Antibody variants against an iron-sulfur cluster assembly accessory protein

How does an antibody hold a surface where oily side chains, charges of both signs and exposed backbone lie close together? That is the problem posed by this site, a helix with its neighbouring loops and strands, on the iron-sulfur cluster assembly accessory protein from Hyphomicrobiales. All structures and outcomes here are computed, and none has been measured.

Target sequence: MNFTITPAAEKFVRLMLRADGGATSGFRLAVTPGGCSGLSADIAVLPAPSAGDAIVERNGVRFFLPAESRLLLDGVTIDFADTPAQTGLVFRDPKARSCSSHG

Starting antibody Fv: VH: QVQLVQSGAEVKKPGASVKVSCKASGYNLDDAILNWVRQATGQGLEWMGWIILGYPGSGYAQKFQGRVTMTRNTSISTAYMELSSLRSEDTAVYYCARPSDYEDSTALQYWGQGTTVTVSS VL: QSVLTQPPSVSAAPGQKVTISCSGSSSNIGINGVSWYQQLPGTAPKLLIYDNSKRASGIPDRFSGSKSGTSATLGITGLQTGDEADYYCGTPDYGEDPGYVFGGGTKLTVL

Computed backbone of the complex, before any changes:
Amino acid sequence: MNFTITPAAEKFVRLMLRADGGATSGFRLAVTPGGCSGLSADIAVLPAPSAGDAIVERNGVRFFLPAESRLLLDGVTIDFADTPAQTGLVFRDPKARSCSSHG
Amino acid sequence: QVQLVQSGAEVKKPGASVKVSCKASGYNLDDAILNWVRQATGQGLEWMGWIILGYPGSGYAQKFQGRVTMTRNTSISTAYMELSSLRSEDTAVYYCARPSDYEDSTALQYWGQGTTVTVSS
Amino acid sequence: QSVLTQPPSVSAAPGQKVTISCSGSSSNIGINGVSWYQQLPGTAPKLLIYDNSKRASGIPDRFSGSKSGTSATLGITGLQTGDEADYYCGTPDYGEDPGYVFGGGTKLTVL
């Protein structure tokens, strides 16, 4: 599975691991379809992966990824937004279908 | 130099809320992870939770879940801890503390001067 | 009861050595680095030891720390009357109530 993490998102994840983690901890990222507008995620810092999670490293950051998340994240760029409309991780998914409204 | 300067002492009645501020100065302020720790008179240290100054993220000790809210104003490098539904058992000195810059450390190196909160009828 | 257990008090004469224990579990001390804090009367806590055995900046080498399994120890040699304080261990805990935990504290008296 192949995903990219931006420097901004990486910094956020590293801060979360430092704030809430220990030496063995990883960032658990449980990604689900968010309806027609993209992906959503539940996040947690855990001392070990949950059953069925894969351990994936990107730029020295340890992720714990459930099976569905590994499928959904393929080709996705994980970014971070800090705007009045949205603050937190954002998922830039080239596979996402746009939801056409009438116009 | 890292400094944490807290707001002044508060006297509250049971059922009220208190909001304590902690202004951070020094380096890497956006990355600062501020912890809140309280200590009742003659008692030990009790961790309450953490908040990141420059990024979204907070976590609360289970004991305070539902009564504590931690917020921040990044433009003035200040974190806030608000404790609601106060009881006499909440009478304590409230500290903010920041982890050291030591690699892989969760150790709380920098401490504010403490804020005395007294809850009495 | 505290997740981390410390003796409530210890004492020794000036110039002597004392140790302070901190007993935890596999969900805290067993997997995480331990810190030690000194709290002089009327003051905020001061970090002495981090990551089990490393001294914080400015802490003299008569303060030492170690960890074995799920227990940690603070050692103080060459005791001075200024060492009278409360001492706390602290570490992250991943038990039923995840978060940072402190031991109950140990009052050191220098006699």

Numbering runs sequentially along each chain rather than following an antibody scheme. Antibody residues are marked heavy-chain or light-chain, and all others belong to the target. Each design is compared with the baseline, the best design up to that point.

1. What does heavy-chain G57Y do in CDR-H2? Predicted affinity rises. Glycine only grazes M16, whereas tyrosine lies against both F12 and M16 on the target helix. Covering these oily side chains probably outweighs the contact that heavy-chain P56 loses with F12 and F80. This design becomes the baseline.

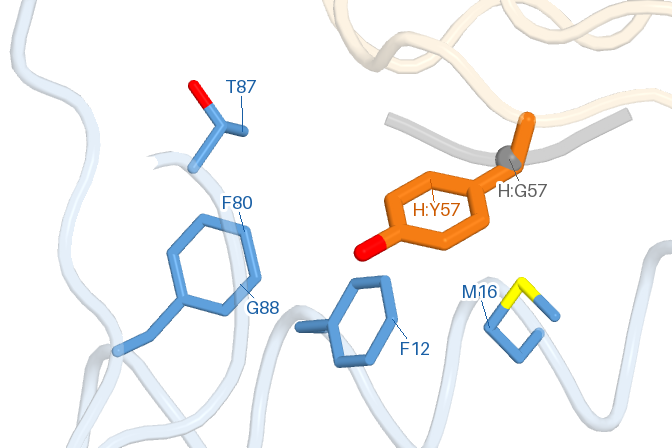
Heavy-chain G57Y, with the old residue in gray, the new one in orange and target F12, M16, F80, T87 and G88 in blue. Throughout, dashed lines are the polar contacts of just the one model drawn; the description keeps to bonds found in a majority of the models.

2. How does light-chain P92E fare in CDR-L3? It is expected to help, and is carried forward. Proline hardly reaches G21, while glutamate rests along G21 and G22, suggesting a better fit to this loop. Light-chain Y94 trades hydrogen bonds with G22 and S25 for one to the A23 backbone, light-chain I31 meets T24, and heavy-chain W50 bonds to the A19 backbone.

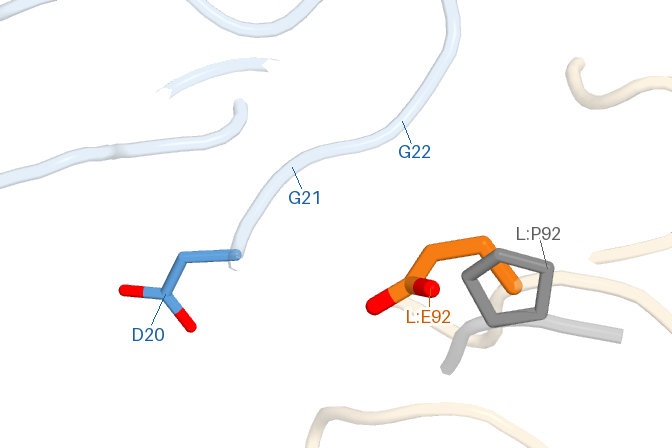
Light-chain P92E beside target D20, G21 and G22.

3. What follows from heavy-chain D101E in CDR-H3? Predicted affinity holds about level, and the baseline stays. Aspartate forms a salt bridge with R18, but the longer glutamate finds no lasting partner. That bridge apparently contributes little.

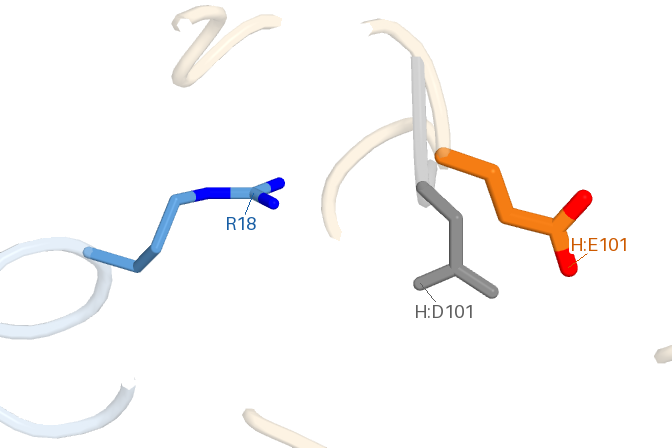
Heavy-chain D101E with target R18.

4. What about heavy-chain P99L together with light-chain E92K? The predicted effect is positive, and both swaps join the baseline. In CDR-H3, leucine settles against R18, which proline only brushes. Lysine keeps the contact with G21 and G22 and donates a hydrogen bond to the D20 backbone, although heavy-chain W50 loses its bond to A19. Either swap, or both, could account for the gain.

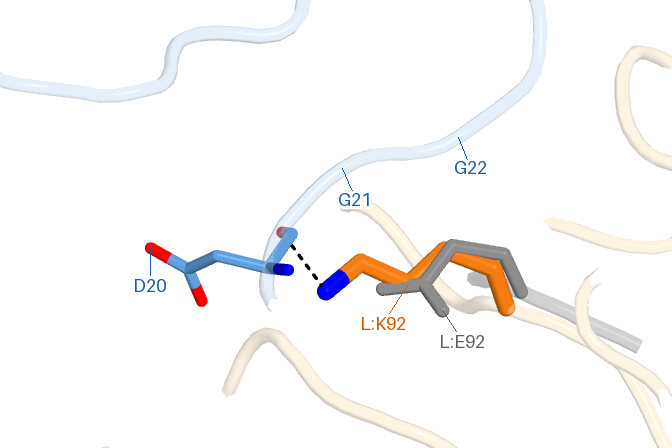
Light-chain E92K beside target D20, G21 and G22.

5. How does heavy-chain I33W/P56Q compare? By the model, it is far less likely to bind, and is dropped. In CDR-H1, isoleucine contacts L15, R18 and A19, but tryptophan retains only L15. Glutamine loosens proline's contact with T87. Despite some new contacts elsewhere, heavy-chain W50 loses M16, A19 and its hydrogen bond to D20. The added ring may crowd the helix, though the swaps are not separated.

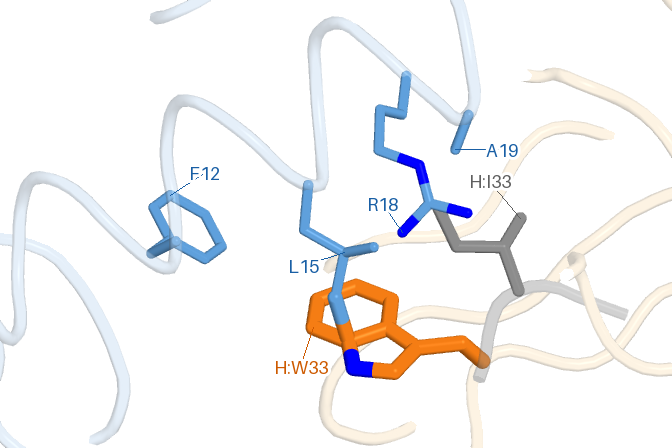
Heavy-chain I33W with target F12, L15, R18 and A19.

6. What happens with heavy-chain W50Y in CDR-H2? Predicted affinity falls, so tryptophan stays. Tyrosine still meets A19 and D20 but lacks the M16 contact and the hydrogen bond to D20, and several contacts elsewhere slip. Tryptophan's larger ring seems better shaped to cover methionine while bonding to aspartate.

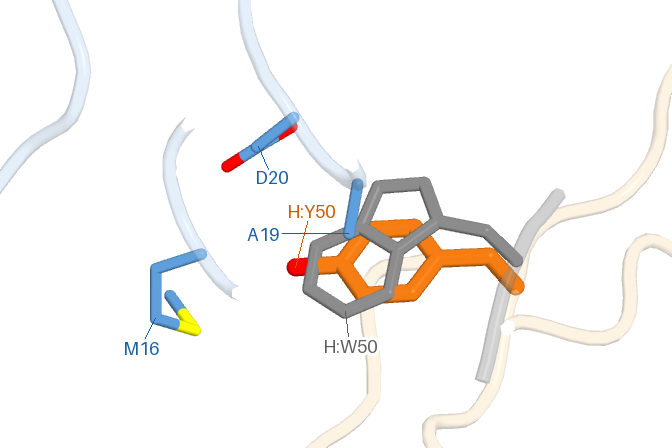
Heavy-chain W50Y with target M16, A19 and D20.

7. Where does heavy-chain S100T with light-chain I31H lead? The design is about as likely to bind, by the model, and neither swap is kept. Threonine preserves serine's backbone hydrogen bond to R18, and histidine in CDR-L1 rests on T24 as isoleucine does.

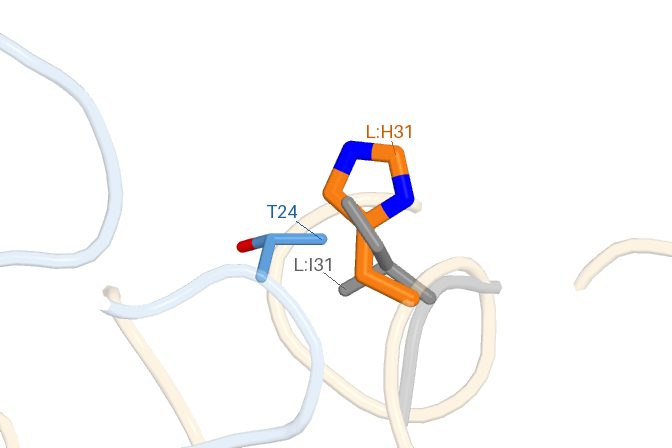
Light-chain I31H beside target T24.

8. What does heavy-chain D101Y bring? The predicted effect is neutral, leaving the baseline in place. In this baseline, aspartate only skims R18, and tyrosine does the same. Neither charge nor an aromatic ring appears to matter much here.

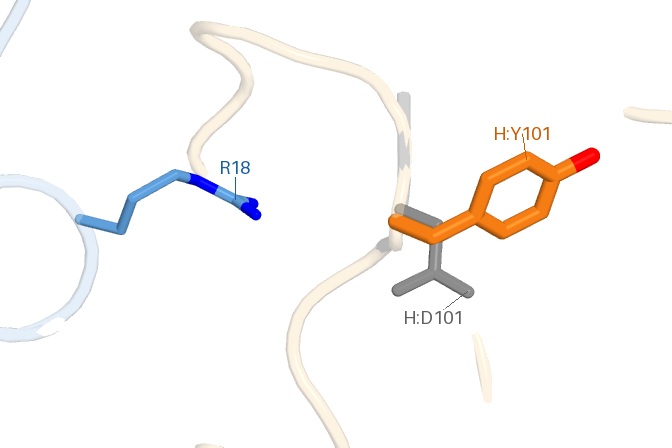
Heavy-chain D101Y with target R18.

9. How does heavy-chain I52L/P56L fare in CDR-H2? Predicted affinity is essentially unchanged, as is the baseline. The leucine replacing isoleucine keeps L15 but loses A19, and the one replacing proline lets go of T87. Those lost contacts seem dispensable in this combination.

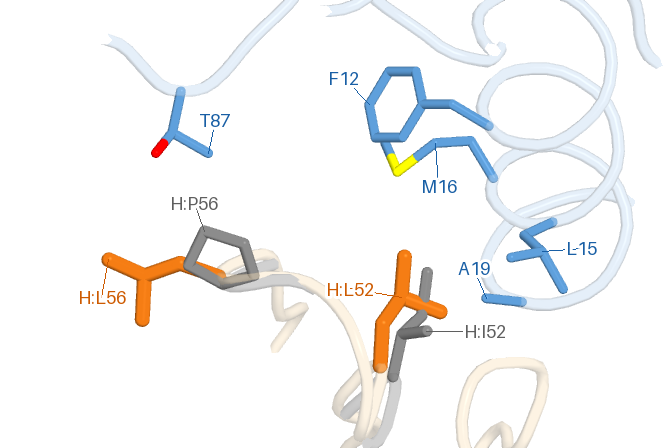
Heavy-chain I52L/P56L with target F12, L15, M16, A19 and T87.

10. What is the effect of heavy-chain I33T? It is expected neither to help nor to hurt, and is not adopted. The smaller, more polar threonine keeps A19 while giving up L15 and R18. Other antibody residues also cover those side chains, which may cushion the loss.

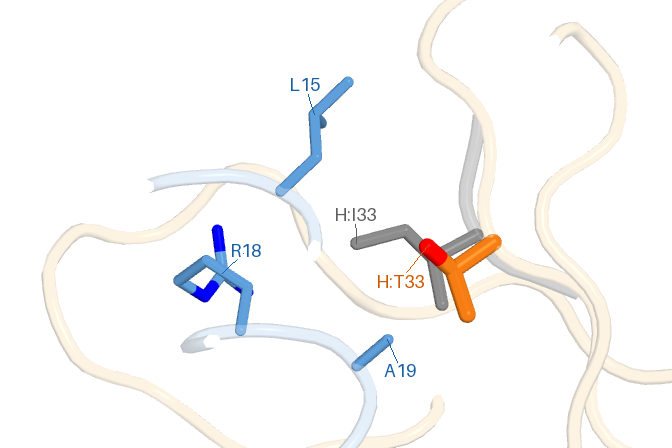
Heavy-chain I33T with target L15, R18 and A19.

11. And light-chain Y94E in CDR-L3? Predicted affinity stays about the same, so the baseline stands. Tyrosine lies against G22 and P47 and forms hydrogen bonds with A23 and T24, whereas glutamate retains only P47. Heavy-chain Y57 gains F80, but the contacts do not readily explain why so much loss is tolerated.

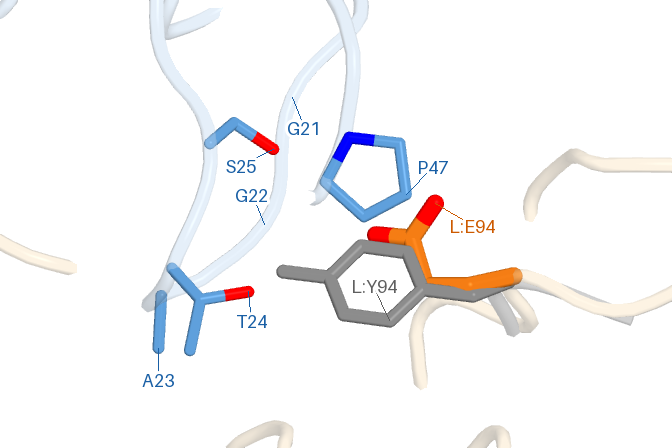
Light-chain Y94E with target G21, G22, A23, T24, S25 and P47.

12. What comes of heavy-chain I52Y/S105A? The predicted effect is strongly negative, and the pair is discarded. Tyrosine keeps isoleucine's contacts with L15 and A19 and adds a hydrogen bond to the L15 backbone. In CDR-H3, alanine makes a backbone hydrogen bond to R18, which serine scarcely meets. However, heavy-chain I33 loses L15, heavy-chain Y55 loses F12, and heavy-chain W50 loses its bond to D20. The bulky ring may be displacing its neighbours.

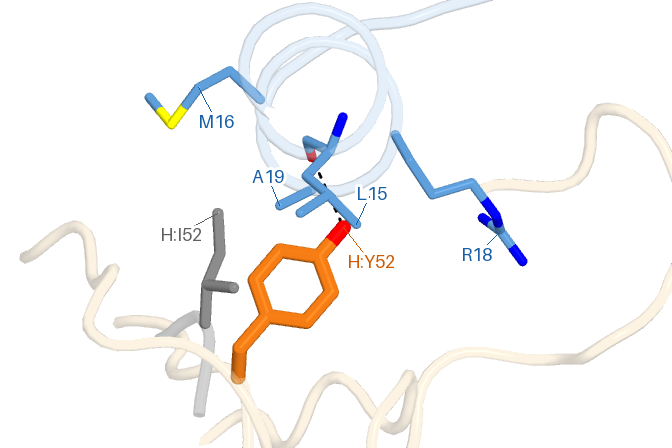
Heavy-chain I52Y with target L15, M16, R18 and A19.

13. How does heavy-chain I52Y/P56D compare? Predicted affinity falls sharply, and the baseline is retained. Tyrosine holds L15 but not A19, aspartate has only a glancing contact with T87, and the antibody shifts on the target. Heavy-chain D31 switches its salt bridge from K11 to R18, while heavy-chain S100 loses its bond to R18. Tyrosine is again a suspect, although a new charge near the oily patch could also contribute.

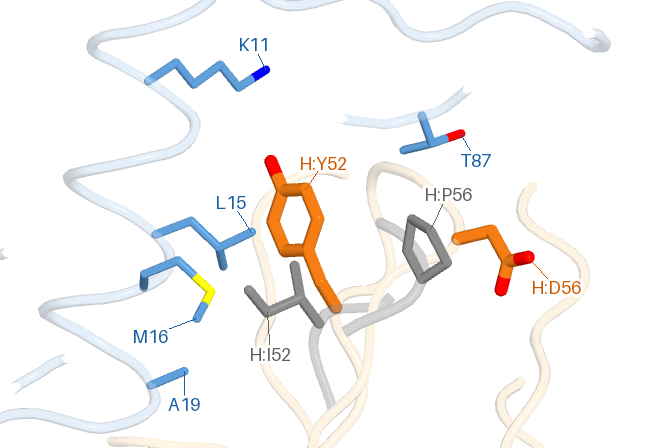
Heavy-chain I52Y/P56D with target K11, L15, M16, A19 and T87.

14. What does heavy-chain I52M/T106S do? The model finds it about equally likely to bind, and it is not carried forward. Methionine keeps L15 and exchanges A19 for M16, while serine in CDR-H3 gives up threonine's faint contact with G21. A flexible, oily side chain seems an adequate substitute for isoleucine.

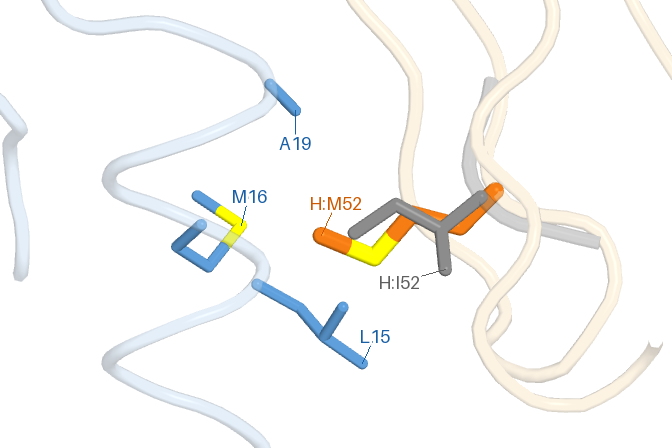
Heavy-chain I52M with target L15, M16 and A19.

15. What about heavy-chain D31N in CDR-H1? The predicted effect is negligible, and aspartate stays. Asparagine replaces the salt bridge to K11 with a hydrogen bond and still contacts L15, so a neutral polar partner appears sufficient.

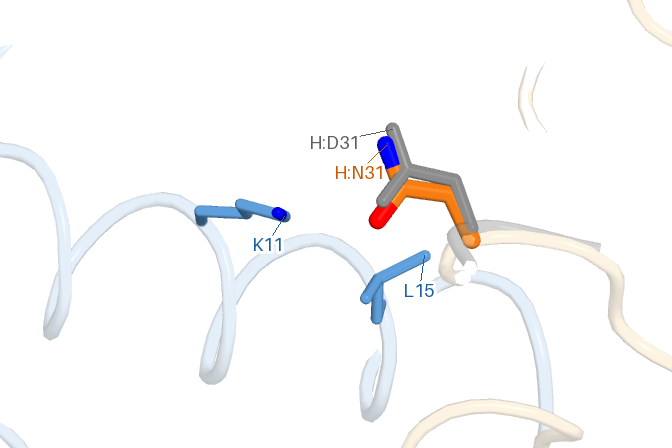
Heavy-chain D31N with target K11 and L15.

Which design is best overall? Design 4, which differs from the start by heavy-chain G57Y/P99L and light-chain P92K. By the model, it is far more likely to bind than the starting antibody, and its interface is predicted with confidence.

Final sequence: VH: QVQLVQSGAEVKKPGASVKVSCKASGYNLDDAILNWVRQATGQGLEWMGWIILGYPYSGYAQKFQGRVTMTRNTSISTAYMELSSLRSEDTAVYYCARLSDYEDSTALQYWGQGTTVTVSS VL: QSVLTQPPSVSAAPGQKVTISCSGSSSNIGINGVSWYQQLPGTAPKLLIYDNSKRASGIPDRFSGSKSGTSATLGITGLQTGDEADYYCGTKDYGEDPGYVFGGGTKLTVL

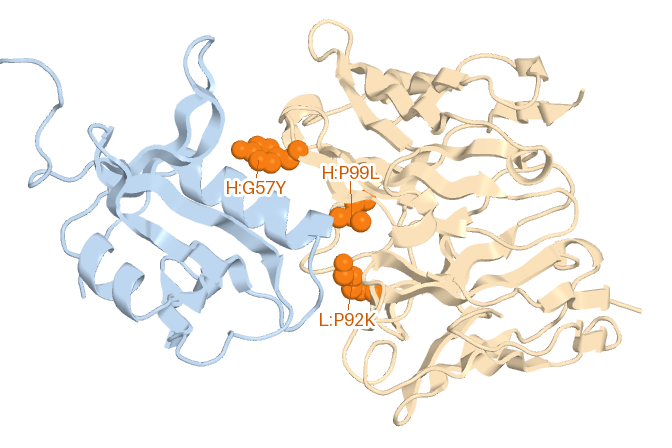
The whole final complex, with the target in pale blue, the antibody in pale orange and the side chains that differ from the start as orange spheres.

What does this target want from a binder? The predictions favor aromatic cover for the oily patch of F12, L15, M16 and F80, supplied by heavy-chain Y55 and Y57, with heavy-chain W50 spanning M16 and A19 and bonding to D20. They also favor a long polar side chain at light-chain 92, along G21 and G22. The best design combines lysine there with leucine at heavy-chain 99 against R18.

Next to L15 and A19, the predictions favor moderate size: isoleucine or threonine at heavy-chain 33, and a nonaromatic, oily residue at heavy-chain 52. They tolerate the swaps tried at heavy-chain 31, 100, 101 and 106 and light-chain 31 and 94. They argue against tyrosine at heavy-chain 50 and, on the evidence of paired swaps only, against large rings at heavy-chain 33 or 52 and possibly polar residues at heavy-chain 56.